The target is a DUF4194 domain-containing protein from Micrococcales.

Target sequence: MLPPEGPAVGAPEPTGGQLWPDDAGTLLASSRRALVQLVRGPYLSAARHGALWGALLNDEPAIRSRLADLFLDLVVDADHEVAFVRNVDQPEVDAPRVVRTAPMTFLDTAMLLHLRQTLLAAGAGERVIVGQDELAEQLEVYRSASSTDAAGFAKRVNASWVKLQKYGILATTTTEGRCEVSPVLRLVFGPEQISAVRAEYARLAAPPDEPTDEAAGVGDDAHDDDHDDEERP

Starting nanobody, numbered sequentially: QVQLQESGGGLVQAGGSLRLSCAASAAISSFAAMGWYRQAPGKERAAAAAAMPFNFELAADSVKGRFTISRDNAKNTVYLQMNSLKPEDTAVYYCAASRGVSFNFEYWGQGTQVTVSS

Here is the predicted structure of the unmutated complex.
């Protein structure tokens, strides 16, 4: 629990020590806020959490020590100015799992790839807001011809939409059915991950017997056509 | 600079198990992402199982529940436990790793062959 901001002065954080009566914590308030963001997840970044990123850099050993007390490993990427926590993976310790992993289904992956493309098409620093219904329309191409159940597909799209909100890729807005896309998604898929996911997606999607375009041979086409920045018809 | 070396591949009958190892020349605790990719003849390289940044996991649905990635930081080794193997799992398996969250895997091993017979 963080103390409320002070009303009359730019409410500077108290330096170290006790923040409320009987507080046993020892970290600076800013370090505690950075720690909370790391635990809450999915990440802490300079772009989205600038002051907390600064606090992390200034107090990283102490923050790492507190995370270790929770069986959490801290990963810091200083070049991209982002950090996240993950479960300690040391077999001899038999550590409990503290953070959940997000297994990616076929449709989750297709949704993430589409959202990433939308994010990359927007200007730098622009907030990207998407609707669930428009996203479902964009993903309809991935409903195979062997699937005639539109209601079932819509339910699977909704499940993916809810999952991506739970894992912080989509942030709720004041408008029902519309979410902001997290900027972290620019970092999630590089060329190798995109190629690997595309190949798996094509295998699972089982294209129609009679593809509609010459591009139906995903992943088995000439290598020049699989460039990461190549648009798909 | 970082070298990854796979081992543990081989011939196994369908239904069997195999554990692949990937020895790293640097501390694997420094990697933001690590994973196993596979390439069958005539196919593109695809994720078998990968631990991605922000606790995302990539895996083919065809291996769901059968493959488990794990790490031993003290030994600088990443493992792929493969259970209930099927002939379609036959491929060259590659270990890959990245220090950054940018998702270009910076380091790749040479690959180890896994062959699953009927």
């Amino acid at each position: 629990m963080l103390p409320p901001e002070g009303p009359a002065v730019g409410a500077p954080e108290p330096t170290g020590g006790q923040l409320w009566p009987d507080d046993a914590g020892t970290l600076l308030a800013s370090s505690r806020r950075a720690l909370v963001q790391l635990v809450r997840g999915p990440y802490l970044s300079a772009a989205r959490h600038g002051a907390l990123w600064g606090a992390l850099l200034n107090d990283e050993p102490a923050i790492r020590s507190r995370l270790a007390d929770l069986f959490l490993d801290l990963v810091v990427d200083a070049d991209h100015e982002v950090a996240f926590v993950r479960n300690v993976d040391q077999p001899e310790v038999d550590a409990p799992r503290v953070v959940r992993t997000a297994p990616m289904t076929f449709l989750d992956t297709a949704m993430l790839l589409h959202l990433r493309q939308t994010l990359l098409a927007a200007g730098a620093g622009e907030r990207v807001i998407v609707g669930q219904d428009e996203l479902a329309e964009q993903l309809e191409v991935y409903r195979s011809a062997s699937s005639t159940d539109a209601a079932g597909f819509a339910k699977r799209v909704n499940a993916s939409w809810v999952k991506l909100q739970k894992y912080g890729i989509l942030a709720t807005t004041t408008t029902e059915g519309r979410c902001e896309v997290s900027p972290v998604l620019r970092l999630v898929f590089g060329p190798e991950q995109i190629s690997a996911v595309r190949a798996e997606y094509a295998r699972l999607a089982a294209p129609p017997d009679e593809p509609t375009d010459e591009a139906a041979g995903v992943g088995d086409d000439a290598h020049d056509d699989d460039h990461d920045d190549e648009e798909r018809p | 600079q970082v070298q990854l070396q796979e081992s543990g591949g081989g011939l196994v009958q369908a239904g069997g198990s195999l554990r692949l190892s990937c020895a790293a020349s640097a501390a694997i605790s420094s990697f933001a992402a690590m994973g196993w990719y596979r390439q069958a003849p005539g196919k593109e390289r695809a994720a078998a199982a990968a631990a991605m940044p922000f606790n995302f996991e990539l895996a083919a649905d065809s291996v769901k529940g059968r493959f488990t990635i794990s790490r031993d930081n003290a030994k600088n080794t990443v493992y792929l436990q493969m259970n209930s193997l099927k002939p379609e799992d036959t491929a060259v398996y590659y270990c890959a790793a990245s220090r950054g969250v940018s998702f270009n895997f910076e380091y790749w091993g040479q690959g180890t062959q896994v062959t699953v017979s009927s």

All structures and binding changes here are computed predictions, not laboratory measurements.

## Mutant 1

Does F56→G + V101→I make this nanobody a better binder? No, it is predicted to make a far worse one. In the starting design, our first template, CDR2's F56 rests against target A102 and M104, while CDR3's V101 meets target D77, H80 and V82. The mutant has no reliable pose. Losing the ring may be costly, but either edit could be responsible.

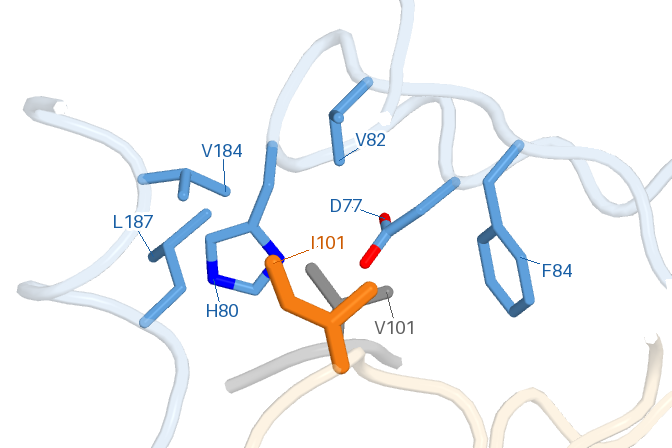
V101→I on the template's pose near target D77, H80 and V82, with the old side chain gray, the new orange and target residues blue. Here and below, any dashes link polar atoms that lie close in one sampled model; the discussion ignores those that don't recur across predictions.

## Mutant 2

Is the predicted effect of F103→S on affinity positive, negative or null? Positive, and this becomes the template. The CDR3 phenylalanine leans on target F189. Serine keeps that contact and adds hydrogen bonds to target L187, G190 and Q193, two through its own backbone. A smaller residue probably lets the loop settle closer.

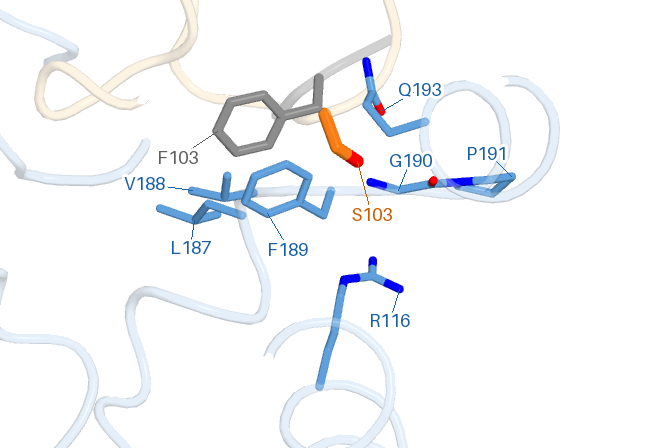
F103→S beside target L187, F189, G190 and Q193.

## Mutant 3

Compared with the template, does S30→P + E57→T + N104→F improve binding? No, predicted binding declines sharply. CDR2's E57 pairs its backbone with target A102 and M104 and hydrogen-bonds to target T101. CDR1's S30 and CDR3's N104 only graze the target. With no dependable mutant pose, the cause stays open.

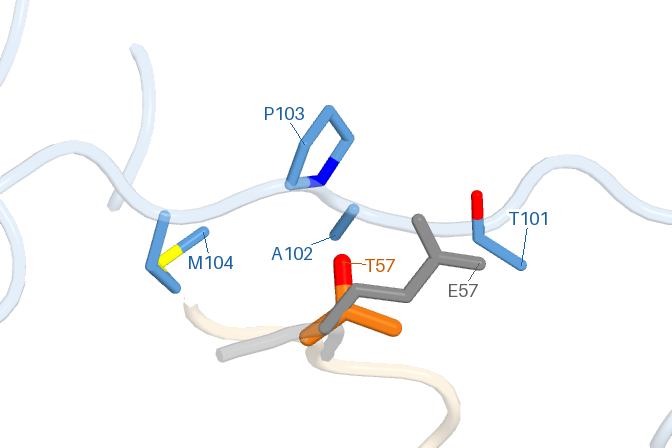
E57→T beside target T101, A102, P103 and M104.

## Mutant 4

Would F31→Y + F56→L be expected to raise or lower binding? Lower it, and greatly. In the template, CDR1's F31 bonds through its backbone to target R86, and binder F56 nestles among target A102, M104, Y167 and I169. The pose moves, and neither replacement holds a steady contact. Leucine may underfill that hydrophobic patch, though tyrosine could also contribute.

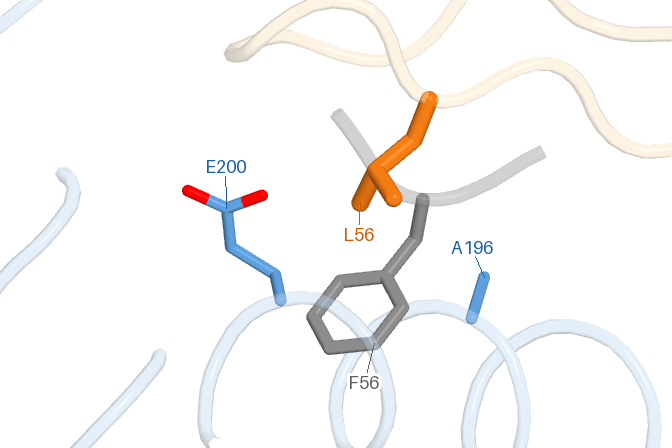
F56→L, with the old binder laid onto the new pose, near target A196 and E200.

## Mutant 5

Is M52→L + E57→L + S102→G worth pursuing? Yes, it is predicted to bind better, and all three edits enter the template. In CDR2, position 52 trades target Q193 for target V188 and F189, natural partners for leucine, while L57 preserves the backbone pairing. CDR3's G102 forms a backbone hydrogen bond with target L187, which serine only brushes. No single edit can claim the gain.

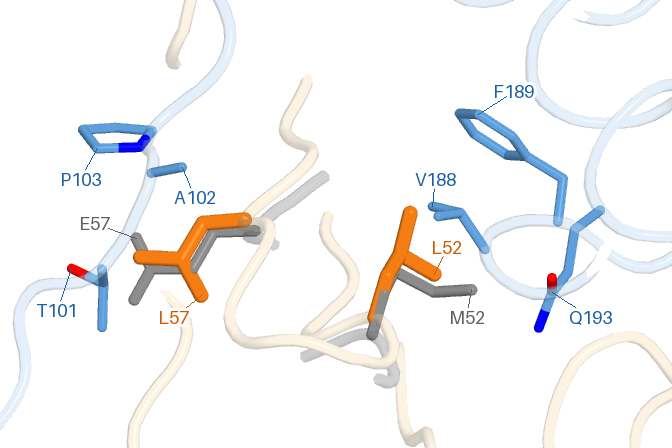
E57→L and M52→L near target T101, A102, V188 and F189.

## Mutant 6

How would L52→Q + G102→A change engagement with the target? It severely weakens modelled engagement, leaving no trustworthy pose. Glutamine would bring a polar group to target V188 and F189, and alanine might hinder the backbone bond to target L187. Either could explain the loss.

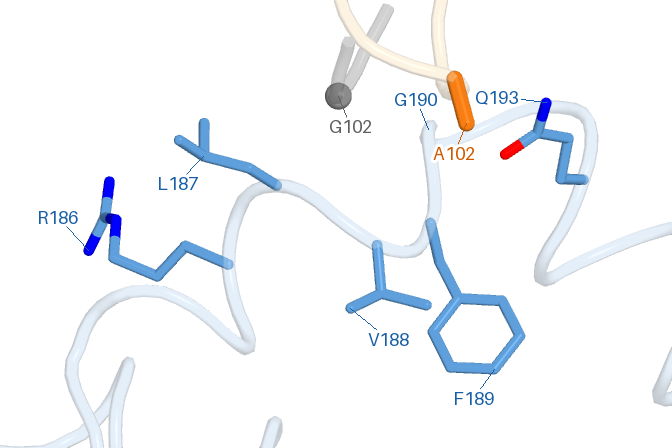
G102→A on the template's pose near target L187, V188 and F189.

## Mutant 7

Does A32→V + V101→L + N104→D make a better binder? No, the prediction is about the same, so the template stays. CDR1's position 32 remains peripheral. Binder L101 keeps target D77 and L187, but gives up target H80, V82 and the hydrogen bond to D77. Binder D104 still bonds to the backbone of target E192, despite their like charges.

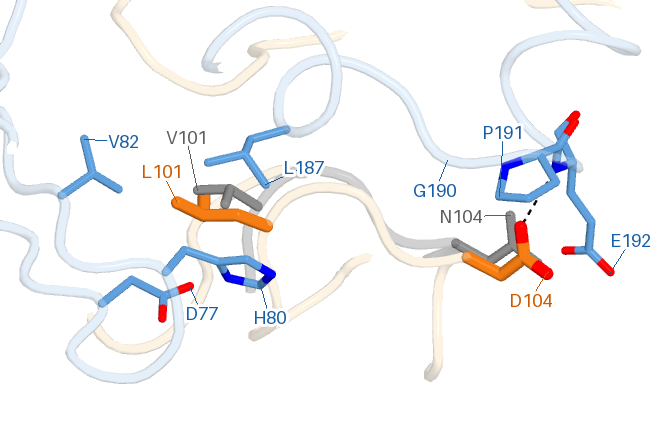
V101→L and N104→D near target D77, L187, P191 and E192.

## Mutant 8

Is the effect of A33→G + L52→Y + F54→D on affinity positive, negative or null? Strongly negative in the prediction, with no convincing pose. CDR2's F54 occupies a pocket of target Y43, V82, F84, V184, L187 and V188, where burying a charge should be expensive. Tyrosine may also crowd binder position 52, and glycine may loosen CDR1.

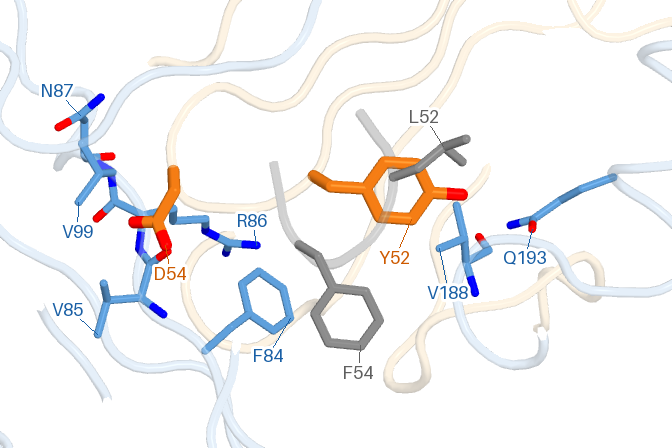
F54→D and L52→Y on the template's pose near target F84, R86 and V188.

## Mutant 9

Does F31→W + L52→G + F54→L improve on the template's binding? No, predicted binding falls steeply, and the pose is again uncertain. Glycine removes the side chain touching target V188 and F189, while leucine offers the pocket less bulk than phenylalanine. Lost hydrophobic packing is plausible, although the larger CDR1 ring may matter too.

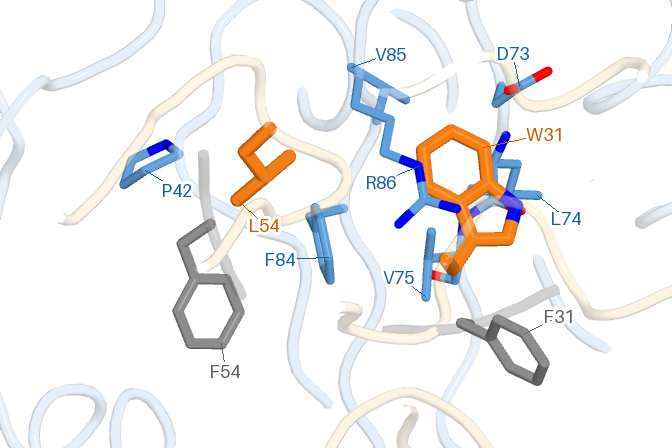
F54→L and F31→W on the template's pose near target V75, F84 and R86.

## Mutant 10

Would L57→I + N104→D + F105→M be expected to raise or lower binding? Neither, so the template stands. Binder I57 retains the backbone bonds to target A102 and M104. In CDR3, D104 keeps its bond to target E192, and M105 replaces phenylalanine against target Q193. A new salt bridge from framework R45 to target E192 brings no evident net benefit.

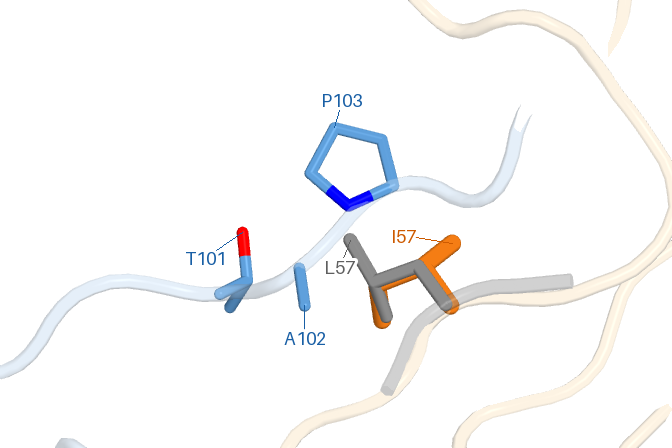
L57→I beside target T101, A102 and P103.

## Mutant 11

Is V101→L + N104→D worth pursuing? Not for binding, which is predicted to stay about level. As in mutant 7, binder L101 loses target H80 and V82, while binder D104 stays bonded to target E192. The matching outcomes suggest that A32→V matters little there.

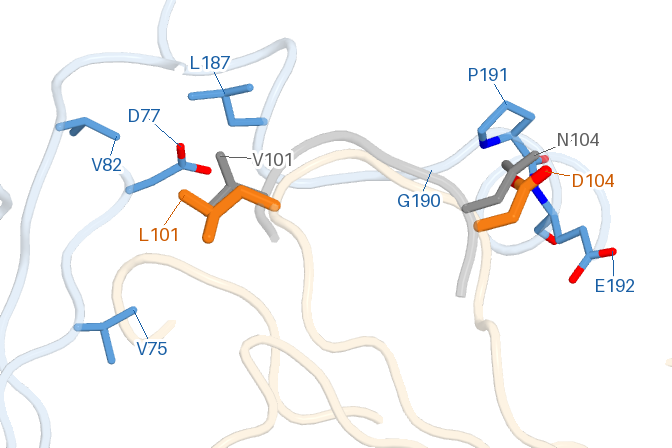
V101→L and N104→D near target D77, V82, L187 and E192.

## Mutant 12

How would V101→L + F105→Y change engagement? It strengthens predicted engagement and becomes the template. Binder L101 again touches target D77 and L187. Where phenylalanine simply rests on target Q193, tyrosine also hydrogen-bonds to it, and its backbone bonds to target E192. Since V101→L appears in two neutral mutants, tyrosine is the likelier contributor, but it is never tested alone.

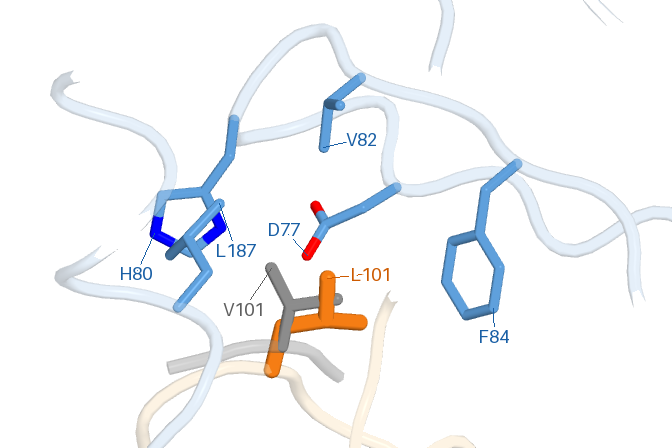
V101→L among target D77, H80, V82 and L187.

## Mutant 13

Does L58→W make a better binder? No, it is predicted to be little different and is not kept. This CDR2 leucine touches target V197, and tryptophan also reaches target M104 and T109. Meanwhile framework A46 loses target A199 and E200, so gains and losses may cancel.

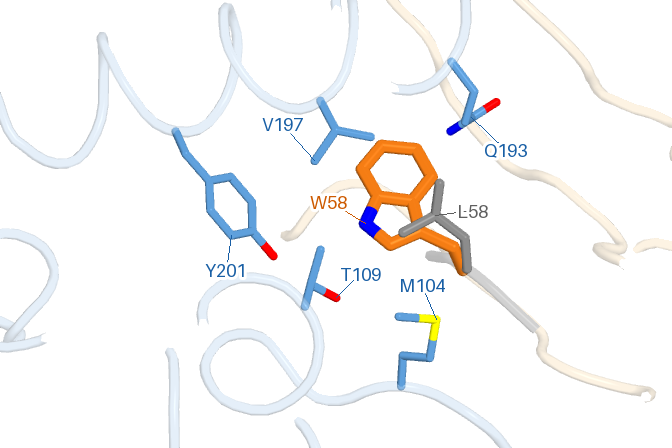
L58→W near target M104, T109 and V197.

## Mutant 14

Is the predicted effect of G102→V on affinity positive, negative or null? Negative, by a wide margin. Valine presses against target H80 and L187, but glycine's backbone hydrogen bond to L187 is gone. This lone edit suggests that CDR3 needs glycine's small size or flexibility to bring its backbone close.

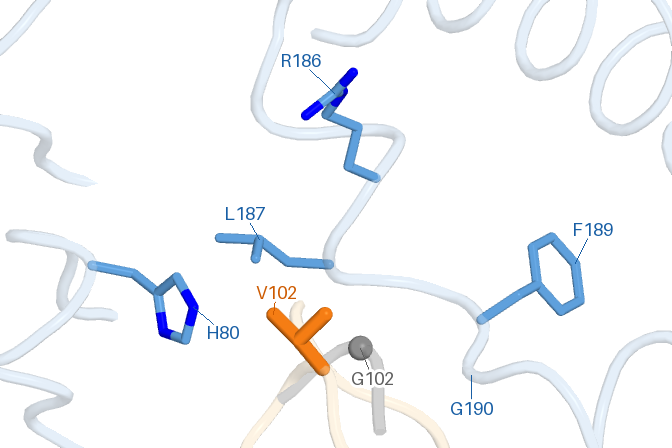
G102→V beside target H80 and L187.

## Mutant 15

Compared with the template, does L58→W + R99→T improve binding? No, predicted binding is on a par, and neither edit is kept. Tryptophan again adds target M104 and T109 while framework contacts rearrange. CDR3's position 99 makes no lasting target contact as either arginine or threonine.

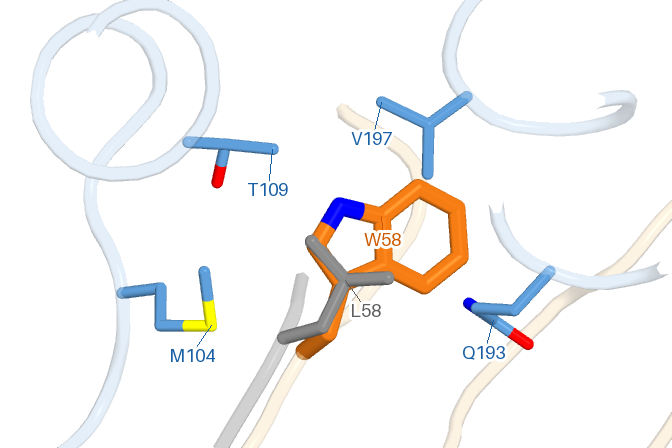
L58→W near target M104, T109, Q193 and V197.

## Mutant 16

Would F31→W + A32→E + G102→Y be expected to raise or lower binding? Lower it substantially. Binder W31 keeps the backbone bond to target R86, and binder E32 gains a salt bridge to that arginine. But binder Y102 loses the bond to target L187, and the pose moves. Bulk replacing glycine is a reasonable suspect, given mutant 14.

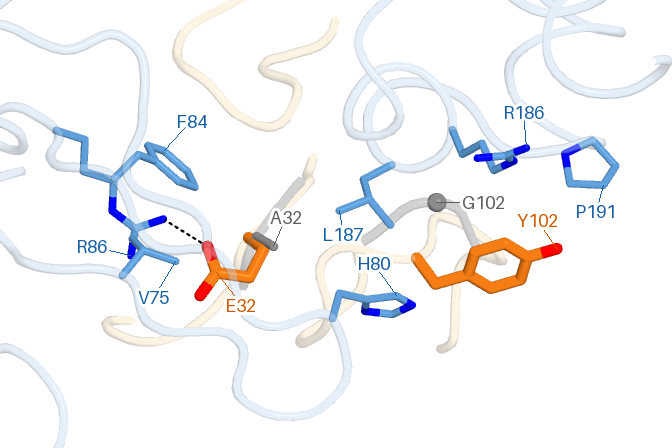
G102→Y and A32→E near target V75, H80, R86 and L187.

## What the target wants

The best design is mutant 12, predicted to bind far better than the start. It carries M52→L + E57→L + V101→L + S102→G + F103→S + F105→Y.

Final sequence: QVQLQESGGGLVQAGGSLRLSCAASAAISSFAAMGWYRQAPGKERAAAAAALPFNFLLAADSVKGRFTISRDNAKNTVYLQMNSLKPEDTAVYYCAASRGLGSNYEYWGQGTQVTVSS

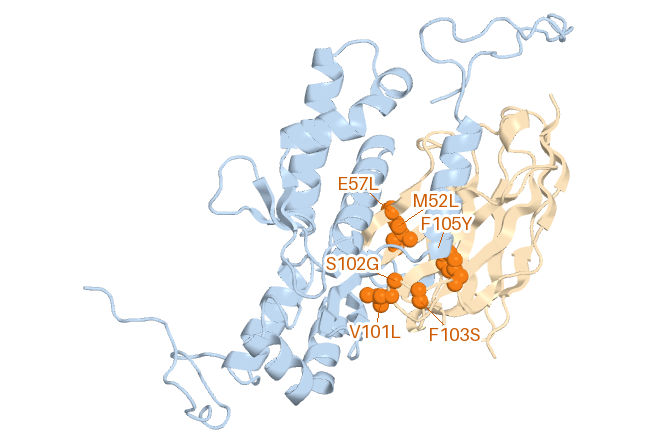
The final complex, with the target pale blue, the binder pale orange and side chains changed from the start as orange spheres.

The predictions favor a hydrophobic CDR2: L52 against target V188 and F189, F54 in the pocket around target F84, and F56 against target M104, Y167 and I169. Mutants that shrink these residues or make them polar fare badly, though each carries several edits. Binder position 57 pairs through its backbone and accommodates leucine or isoleucine.

In CDR3, the predictions favor small residues and close hydrogen bonding, with G102 and S103 beside target L187 to G190. Leucine fits at binder position 101, asparagine or aspartate at 104, and tyrosine at 105, facing target Q193. Avoid bulk at binder positions 102 and 103, and expect little from enlarging 58, where extra contact does not improve predicted binding.